Scientist: The target is the bromodomain of human BAZ1A: GGVHELSAFEQLVVELVRHDDSWPFLKLVSKIQVPDYYDIIKKPIALNIIREKVNKCEYKLASEFIDDIELMFSNCFEYNPRNTSEAKAGTRLQAFFHIQAQKL

The starting antibody Fv, numbered sequentially along each chain, is: VH: QVQLQESGPGLVKPSQTLSLTCTVSGYSISSGYYWHWIRQHPGKGLEWIGSIHRSGDTDYNPSLKSLVTISADTSKNQFSLKLSSVTAADTAVYYCARTDYYWSSHRYGMDVWGQGTTVTVSS VL: DIQMTQSPSSVSASVGDRVTITCKASQSISSYVAWYQQKPGKAPEPLIYDASSLESGVPSRFSGSGSGTDFTLTISSLQPEDFATYYCQQFYSTPYTFGQGTKLEIK

Co-folded model of the target and the binder:
């Protein structure tokens, strides 16, 4: 991961945040609104945290960055049944991510 | 301002296909998040029929089984409902509605509704 | 399917009264609830989204609260134009079900 990869990670995160299906993923899930979430999901992550890790140069390999984004989607699908609004958003955003990641 | 207007025949015979169109003005349907069909039976509450996402993905109420098709025509700024094999139980006021795009916050609720169109299924 | 149970089915109240309408979901649905007002012969009008956020142009006497399974719509001081039927709707999962409605009548 050189400077060009870190710039590409930032660009991709910005595109994810701007997507209209990013709303479930912008911040960590509220324990008040979803009391059992953290009993089920053991490695919580969200776009604001991933963006901070990019800004602090915490990703050494592209695979580490990709793994965090995929973890974010995997958490969504583990917690949420497929007919939920969050899972539908996750499915569309993940498809968008896969397209954008090819362009890196 | 955004306006939604339902159109279609008010009387449909049993076993026929009910076809309704929602015409959107003052807003591009490609800019919205979800576009919905809802109905209200005489003297009763509201029933969600289905929705189409701006990507073209659709979701339908399982209670209508395979009878429903929702589609969009972005060049005409319209989206449509087809409900096949209708019976008297499909007599209702039919509404179209929008869930708006709001990239910085949650998208819940139907923030703009059409005026509704009455459909009677009768011999 | 998620059932949304409203109570009461109807309420008679006077101008100036405080009214609370409740909506109970058959399972936890986070804050994914909207509230609508419907006057006779008219389409529903949005009031509240995301359980507690007011739609644009809605008077501040309307408020929403709750998360999980128990949600409320409160009108702090009824006005003549508030006599209508009120519906909640969940957006947690398809089918996006409505409550049965609460008719608010003048008395």
């Amino acid at each position: 991961g050189g400077v060009h990869e870190l710039s590409a990670f930032e660009q991709l995160v910005v595109e994810l945040v701007r997507h209209d299906d990013s709303w479930p993923f912008l911040k960590l899930v509220s324990k008040i609104q979803v009391p059992d979430y953290y009993d089920i999901i053991k490695k919580p992550i969200a776009l604001n945290i991933i963006r901070e890790k990019v800004n602090k140069c915490e990703y050494k390999l592209a695979s580490e960055f990709i793994d965090d984004i995929e973890l974010m989607f995997s958490n969504c699908f583990e917690y949420n049944p497929r007919n939920t609004s969050e899972a539908k958003a996750g499915t569309r955003l993940q498809a968008f991510f896969h397209i954008q990641a090819q362009k890196l | 301002q955004v306006q939604l207007q339902e159109s279609g025949p008010g009387l449909v015979k049993p076993s026929q296909t009910l076809s309704l169109t929602c015409t959107v003005s003052g807003y591009s349907i490609s800019s919205g998040y979800y576009w919905h069909w809802i109905r209200q039976h005489p003297g009763k509450g509201l029933e969600w029929i289905g929705s189409i996402h701006r990507s073209g993905d659709t979701d339908y109420n399982p209670s209508l089984k395979s009878l429903v098709t929702i589609s969009a025509d972005t060049s005409k700024n319209q989206f449509s409902l087809k409900l096949s094999s209708v019976t008297a139980a499909d007599t209702a006021v039919y509404y179209c509605a929008r869930t708006d795009y709001y990239w910085s916050s949650h998208r819940y609720g139907m923030d703009v509704w059409g005026q509704g169109t009455t459909v009677t299924v009768s011999s | 399917d998620i059932q949304m149970t409203q109570s009461p089915s109807s309420v008679s109240a006077s101008v100036g009264d405080r009214v609370t309408i409740t909506c109970k979901a058959s399972q936890s649905i986070s804050s994914y609830v909207a509230w609508y007002q419907q006057k006779p012969g008219k389409a529903p009008e949005p009031l509240i989204y995301d359980a507690s956020s007011l739609e644009s142009g809605v008077p501040s006497r309307f408020s929403g609260s709750g998360s999980g399974t128990d949600f409320t719509l409160t009108i702090s001081s009824l006005q003549p134009e508030d006599f209508a039927t009120y519906y909640c709707q969940q957006f947690y999962s398809t089918p996006y079900t409505f409550g049965q409605g609460t008719k608010l009548e003048i008395k």

Colleague: Every structure and binding change here is a computational prediction, not an observation.

Scientist: Is the variant with heavy Ser104 to Gly, light Ser30 to Arg and light Ser31 to Thr an improvement over the starting design?

Colleague: No, it's a predicted step backward. In CDR-L1, Ser30 only grazes target Gln33 and Val34, whereas Arg rests against Val34 and forms a salt bridge with target Glu86. Light Thr31 and heavy Gly104 make only glancing contacts. However, the pose shifts and heavy His53 loses its hydrogen bond to target Arg92, which may outweigh the new charge pair.

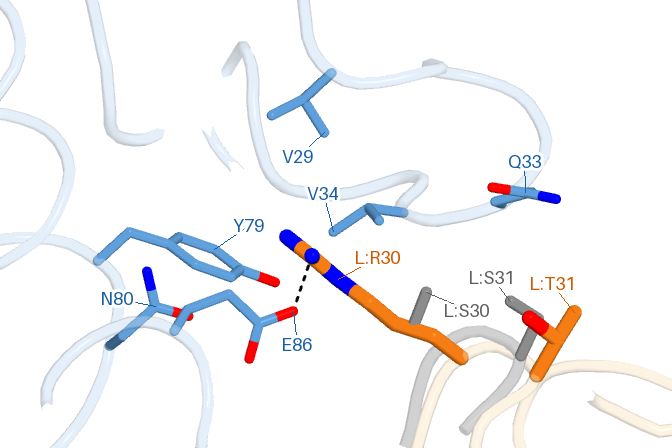
Light Ser30 to Arg and Ser31 to Thr near target Gln33, Val34 and Glu86, with old side chains gray, new ones orange and target residues blue. The close-ups each come from a single predicted structure, whose polar contacts are dashed; some don't hold up in repeat predictions, and the text doesn't count them.

Scientist: Is binding enhanced by heavy Ser104 to Gly with light Gln27 to Glu?

Colleague: No, predicted binding is greatly diminished. Neither original residue, in CDR-H3 and CDR-L1 respectively, touches the target consistently, and the variant cannot be placed with confidence, so contacts don't explain the loss.

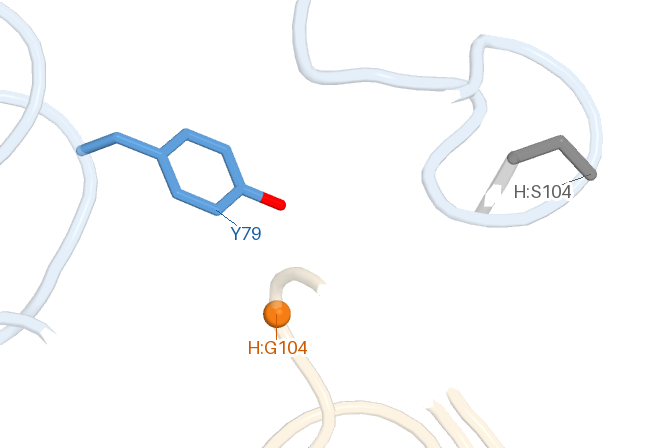
Heavy Ser104 to Gly with target Tyr79, the old binder overlaid on the new pose.

Scientist: Is complex formation favoured or disfavoured by heavy His53 to Glu with light Ser30 to Tyr?

Colleague: Strongly disfavoured, in the model. His53, in CDR-H2, lies against target Arg92 and hydrogen-bonds to it. Glu might seem a natural partner for arginine, but no reliable pose emerges. Either losing the histidine ring or adding bulk at light position 30 could be responsible.

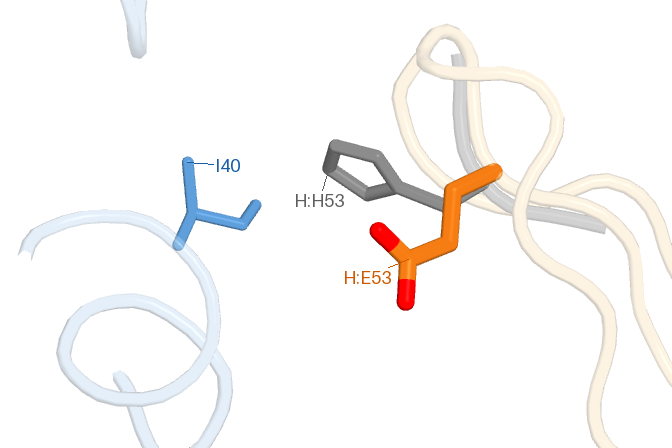
Heavy His53 to Glu with target Ile40, the old binder overlaid on the new pose.

Scientist: Is heavy Ser104 to Gly with light Thr94 to Glu an improvement?

Colleague: No, it's predicted to be on par. In CDR-L3, Glu94 keeps the backbone hydrogen bonds that Thr makes to target Asn83 and adds packing and a salt bridge with target Lys88. Heavy Gly104 just brushes target Leu26. The new charge pair may only repay the cost of shedding water.

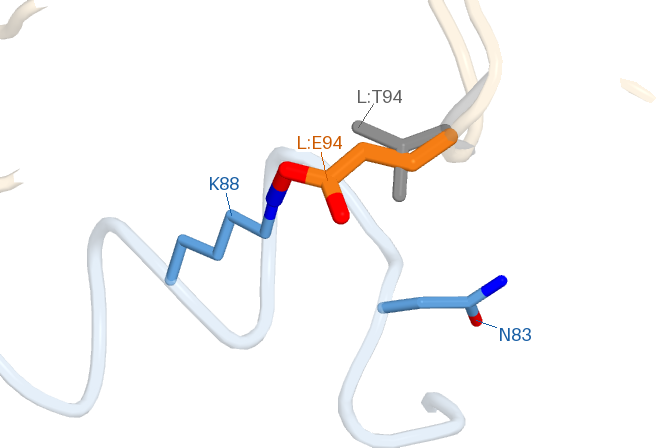
Light Thr94 to Glu beside target Asn83 and Lys88.

Scientist: Is binding enhanced by heavy Ser104 to Gly with light Tyr92 to Trp?

Colleague: Yes, predicted binding is slightly enhanced, and this becomes the working design. Like Tyr, Trp92 in CDR-L3 leans on target Thr84 and bonds backbone to backbone with Ser85, but its larger ring also reaches target Tyr79. Light Tyr32 gains contact with target Trp23. The extra packing may help, though heavy Gly104, with no stable contact, could contribute through loop shape.

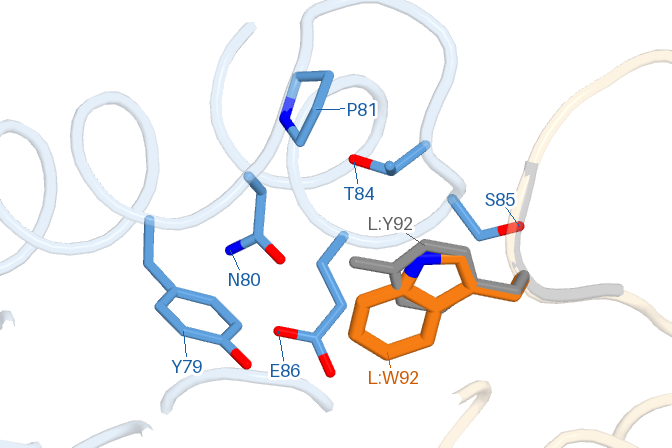
Light Tyr92 to Trp near target Tyr79, Thr84 and Ser85.

Scientist: Do light Ser30 to Arg and light Phe91 to Trp favour or disfavour the complex?

Colleague: Neither; modelled formation is unaffected. Arg30 replaces a faint contact with packing against target Val34 and Tyr79 and a salt bridge to Glu86. Light position 91 keeps its backbone bond to target Ser85. Heavy Tyr101 and Trp103 gain hydrogen bonds to the target's backbone, while heavy Tyr33 stops resting on target Asp20. Gains and costs may cancel.

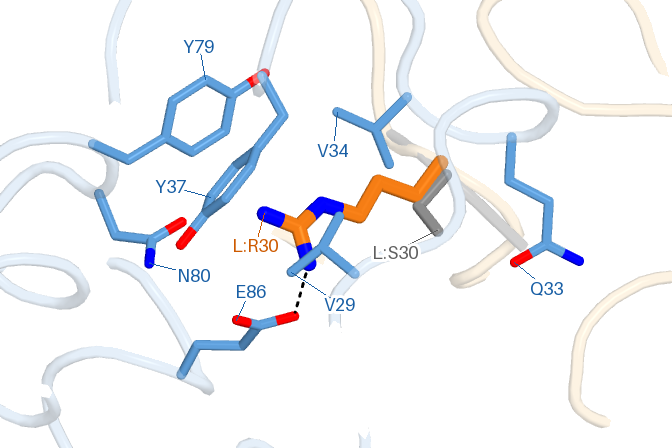
Light Ser30 to Arg near target Val34, Tyr79 and Glu86.

Scientist: Is heavy Tyr108 to Phe with light Trp92 to Tyr an improvement over the working design?

Colleague: No, its computed binding is on par. Phe108, in CDR-H3, sits against target Trp23 as Tyr does, suggesting the hydroxyl is dispensable. The light chain gives up its added contacts with target Tyr79 and Trp23. Perhaps in compensation, heavy Asp57 pairs with target Arg92 and heavy Trp103 engages target Val17.

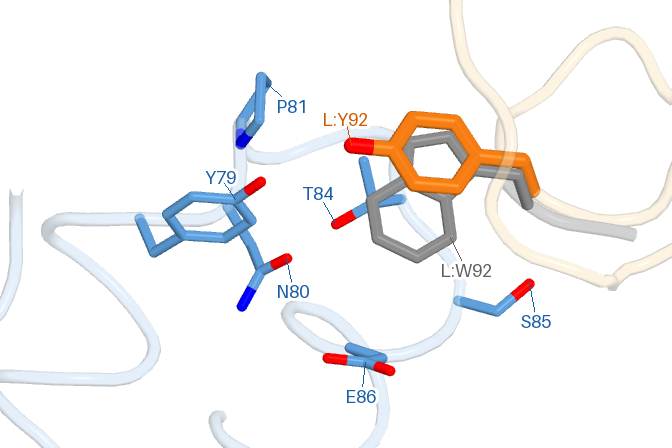
Light Trp92 to Tyr near target Tyr79, Thr84 and Ser85.

Scientist: Is binding enhanced by heavy Trp103 to Tyr with light Trp92 to Tyr?

Colleague: No, it's expected to be essentially unaltered. Trp103 in CDR-H3 has no lasting contact in the working design, whereas Tyr meets target Val17. Heavy Tyr101 and His106 also gain packing, but light position 92 loses target Tyr79. This looks like an even trade.

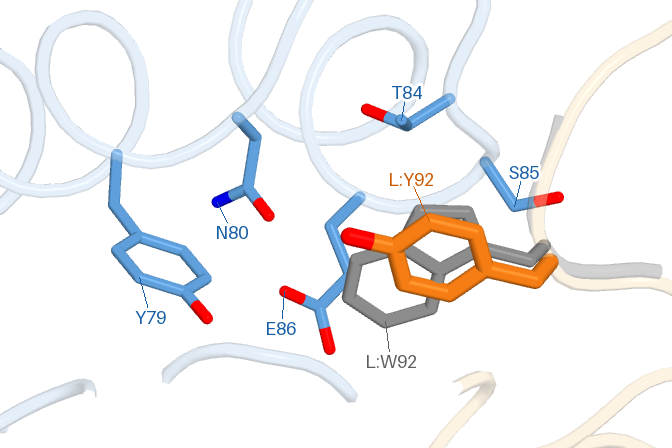
Light Trp92 to Tyr beside target Tyr79, Asn80 and Thr84.

Scientist: Is complex formation favoured or disfavoured by heavy Gly109 to Ala with light Trp92 to Tyr?

Colleague: Disfavoured, by prediction. Light position 92 loses target Tyr79, and light Tyr32 loses target Trp23, but the same losses are tolerated alongside heavy Phe108. That casts suspicion on Ala109, although neither it nor Gly holds a target contact. CDR-H3 may need glycine's small size or backbone freedom there.

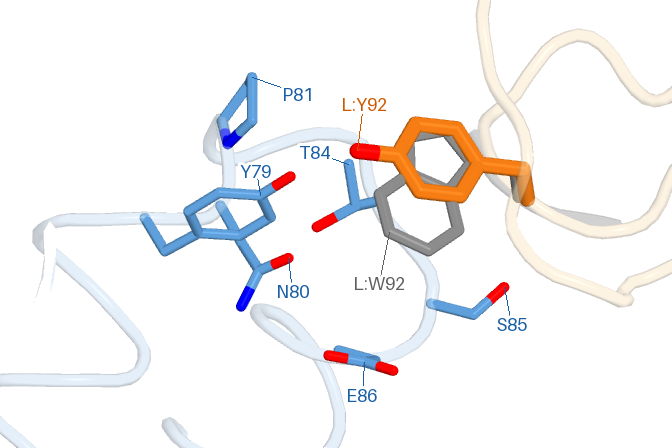
Light Trp92 to Tyr with target Tyr79, Pro81 and Thr84.

Scientist: Is light Asp50 to Tyr with light Trp92 to Tyr an improvement?

Colleague: No, it's a large predicted step backward, with no dependable pose. Asp50, in CDR-L2, has no regular partner on the target, so direct contacts offer no explanation. Since light Tyr92 is tolerated elsewhere, exchanging a small acid for a bulky ring is the likelier cause.

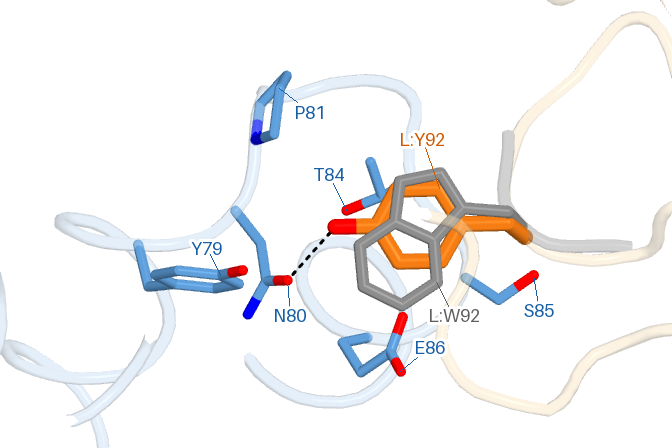
Light Trp92 to Tyr with target Thr84, Ser85 and Glu86.

Scientist: Is binding enhanced by heavy His106 to Phe with heavy Tyr108 to Phe?

Colleague: Yes, modelled binding is enhanced, and both replacements join the working design. These CDR-H3 positions lie against target Trp23 before and after, and heavy Asp57 gains a salt bridge to target Arg92. Less polar rings plausibly suit the tryptophan because they cost less to bury, though neither replacement is tested alone.

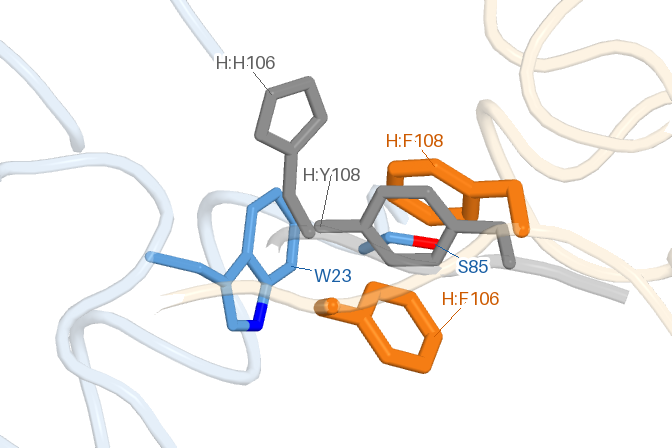
Heavy His106 to Phe and Tyr108 to Phe near target Trp23 and Ser85.

Scientist: Does heavy Asp59 to Met favour or disfavour the complex?

Colleague: It strongly disfavours it in the prediction. Asp59, in CDR-H2, lies against target Lys88 and forms a salt bridge with it. Neutral Met cannot supply that pairing, and the variant has no trustworthy pose. As the only replacement, it suggests this charge pair is an anchor.

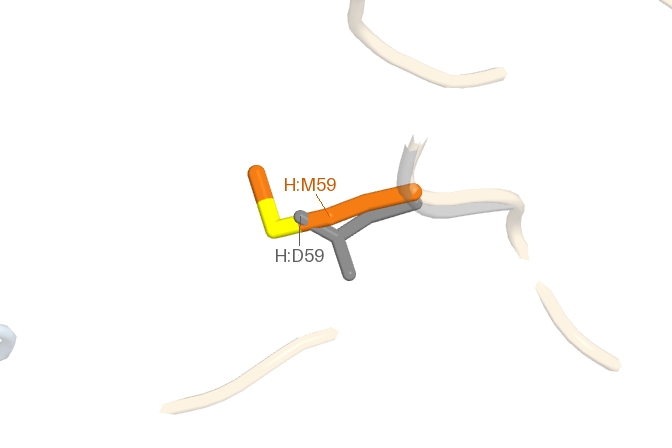
Heavy Asp59 to Met, with the old binder overlaid on the new pose.

Scientist: Is light Trp92 to Tyr with light Ser93 to Ala an improvement?

Colleague: Yes, a slight predicted improvement, and both are carried forward. Tyr92 gives up target Tyr79 but retains Thr84 and the backbone bond to Ser85. Ala93, like Ser, nestles against target Asn83 and Thr84. A methyl may suit that spot better than a hydroxyl, but its effect isn't isolated.

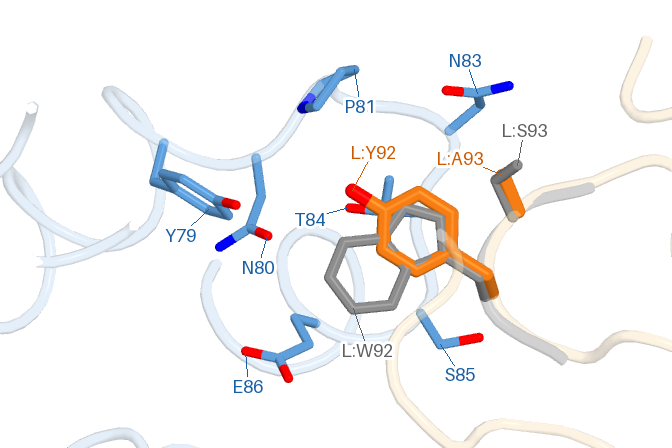
Light Trp92 to Tyr and Ser93 to Ala near target Tyr79, Asn83 and Thr84.

Scientist: Is binding enhanced by combining heavy Tyr101 to Asn, heavy Phe106 to Trp, light Tyr92 to Leu and light Tyr96 to Gln?

Colleague: No, computed binding is greatly diminished. The first three positions keep their target partners, and heavy Asn101 and light Thr94 even add hydrogen bonds. But Gln96 in CDR-L3 loses the bond Tyr makes to target Ser85, and heavy Asp57 parts from target Arg92. Those losses, or removing three aromatic rings, may be responsible; no single replacement can be blamed.

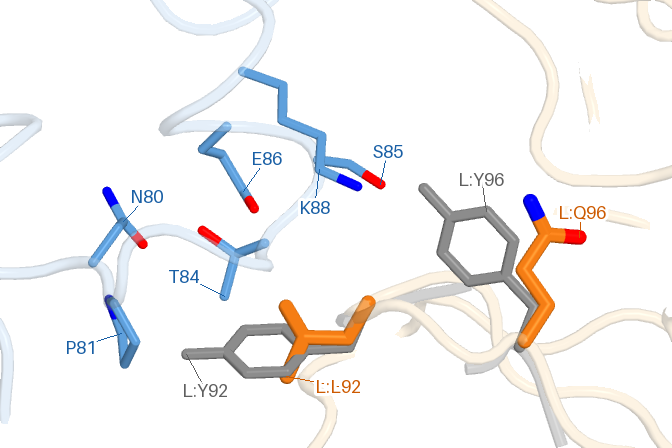
Light Tyr92 to Leu and Tyr96 to Gln near target Thr84, Ser85 and Lys88.

Scientist: Is complex formation favoured or disfavoured by heavy Tyr102 to Glu with light Ser30 to Arg, Ser31 to Thr and Phe91 to Trp?

Colleague: Favoured, the model predicts, and all four enter the working design. Where Ser only skims the surface, light Arg30 lies along target Val34 and pairs with the acidic Glu86. Light Trp91 preserves the backbone bond to target Ser85, while heavy Glu102 and light Thr31 have no persistent contact. Heavy Trp103 gains packing on target Leu26, and heavy Phe106 on target Ser85. The same salt bridge appears in earlier variants that don't improve, so the benefit seems to depend on the combination.

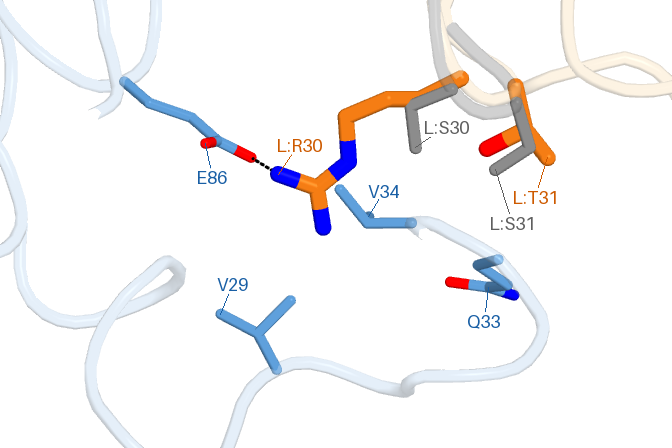
Light Ser30 to Arg and Ser31 to Thr near target Gln33, Val34 and Glu86.

Scientist: Is heavy Met110 to Leu an improvement over the working design?

Colleague: Yes, a slight improvement in predicted binding, and it is kept. Neither residue holds a target contact, but heavy Phe108 now also reaches target Ser85. Branched Leu may help indirectly by adjusting the base of CDR-H3.

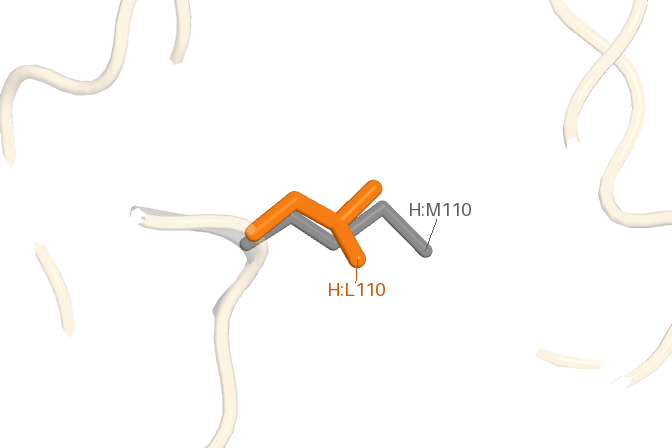
Close-up of heavy Met110 to Leu.

Scientist: Which design is best overall?

Colleague: This last one, predicted to bind far better than the start, with a confidently modelled interface. It carries heavy Gly104, Phe106, Phe108, Glu102 and Leu110, plus light Arg30, Thr31, Trp91 and Ala93. Its sequence is: VH: QVQLQESGPGLVKPSQTLSLTCTVSGYSISSGYYWHWIRQHPGKGLEWIGSIHRSGDTDYNPSLKSLVTISADTSKNQFSLKLSSVTAADTAVYYCARTDYEWGSFRFGLDVWGQGTTVTVSS VL: DIQMTQSPSSVSASVGDRVTITCKASQSIRTYVAWYQQKPGKAPEPLIYDASSLESGVPSRFSGSGSGTDFTLTISSLQPEDFATYYCQQWYATPYTFGQGTKLEIK

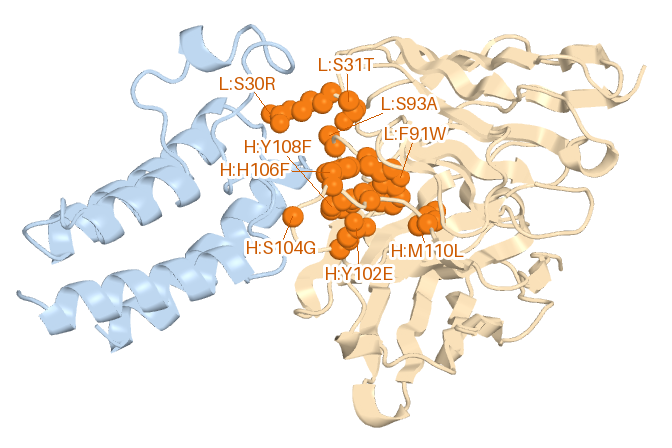
The final complex, target pale blue and binder pale orange, with side chains that differ from the start as orange spheres.

Scientist: What does this target want from a binder?

Colleague: The predictions favour nonpolar rings at heavy 106 and 108, against target Trp23 and Ser85. Around them, they favour complementary charges: heavy Asp59 for target Lys88, heavy Arg54 for target Asp20 and, in suitable company, light Arg30 for target Glu86. Heavy His53 and Tyr34 hydrogen-bond to target Arg92, heavy Tyr33 to target Asp21 and Trp23, and light Tyr32 to target Glu86.

Light 91 to 94 hold target Asn83 to Ser85 largely through backbone bonds. There the predictions favour aromatics at 91 and 92 and a small residue at 93, with light Tyr96 bonding to target Ser85.

They argue against removing heavy Asp59's charge and, less certainly because the replacements come in groups, against disturbing heavy His53 and Gly109 or light Gln27, Asp50 and Tyr96. An added salt bridge doesn't guarantee better predicted binding, and a residue without target contacts isn't necessarily free to change.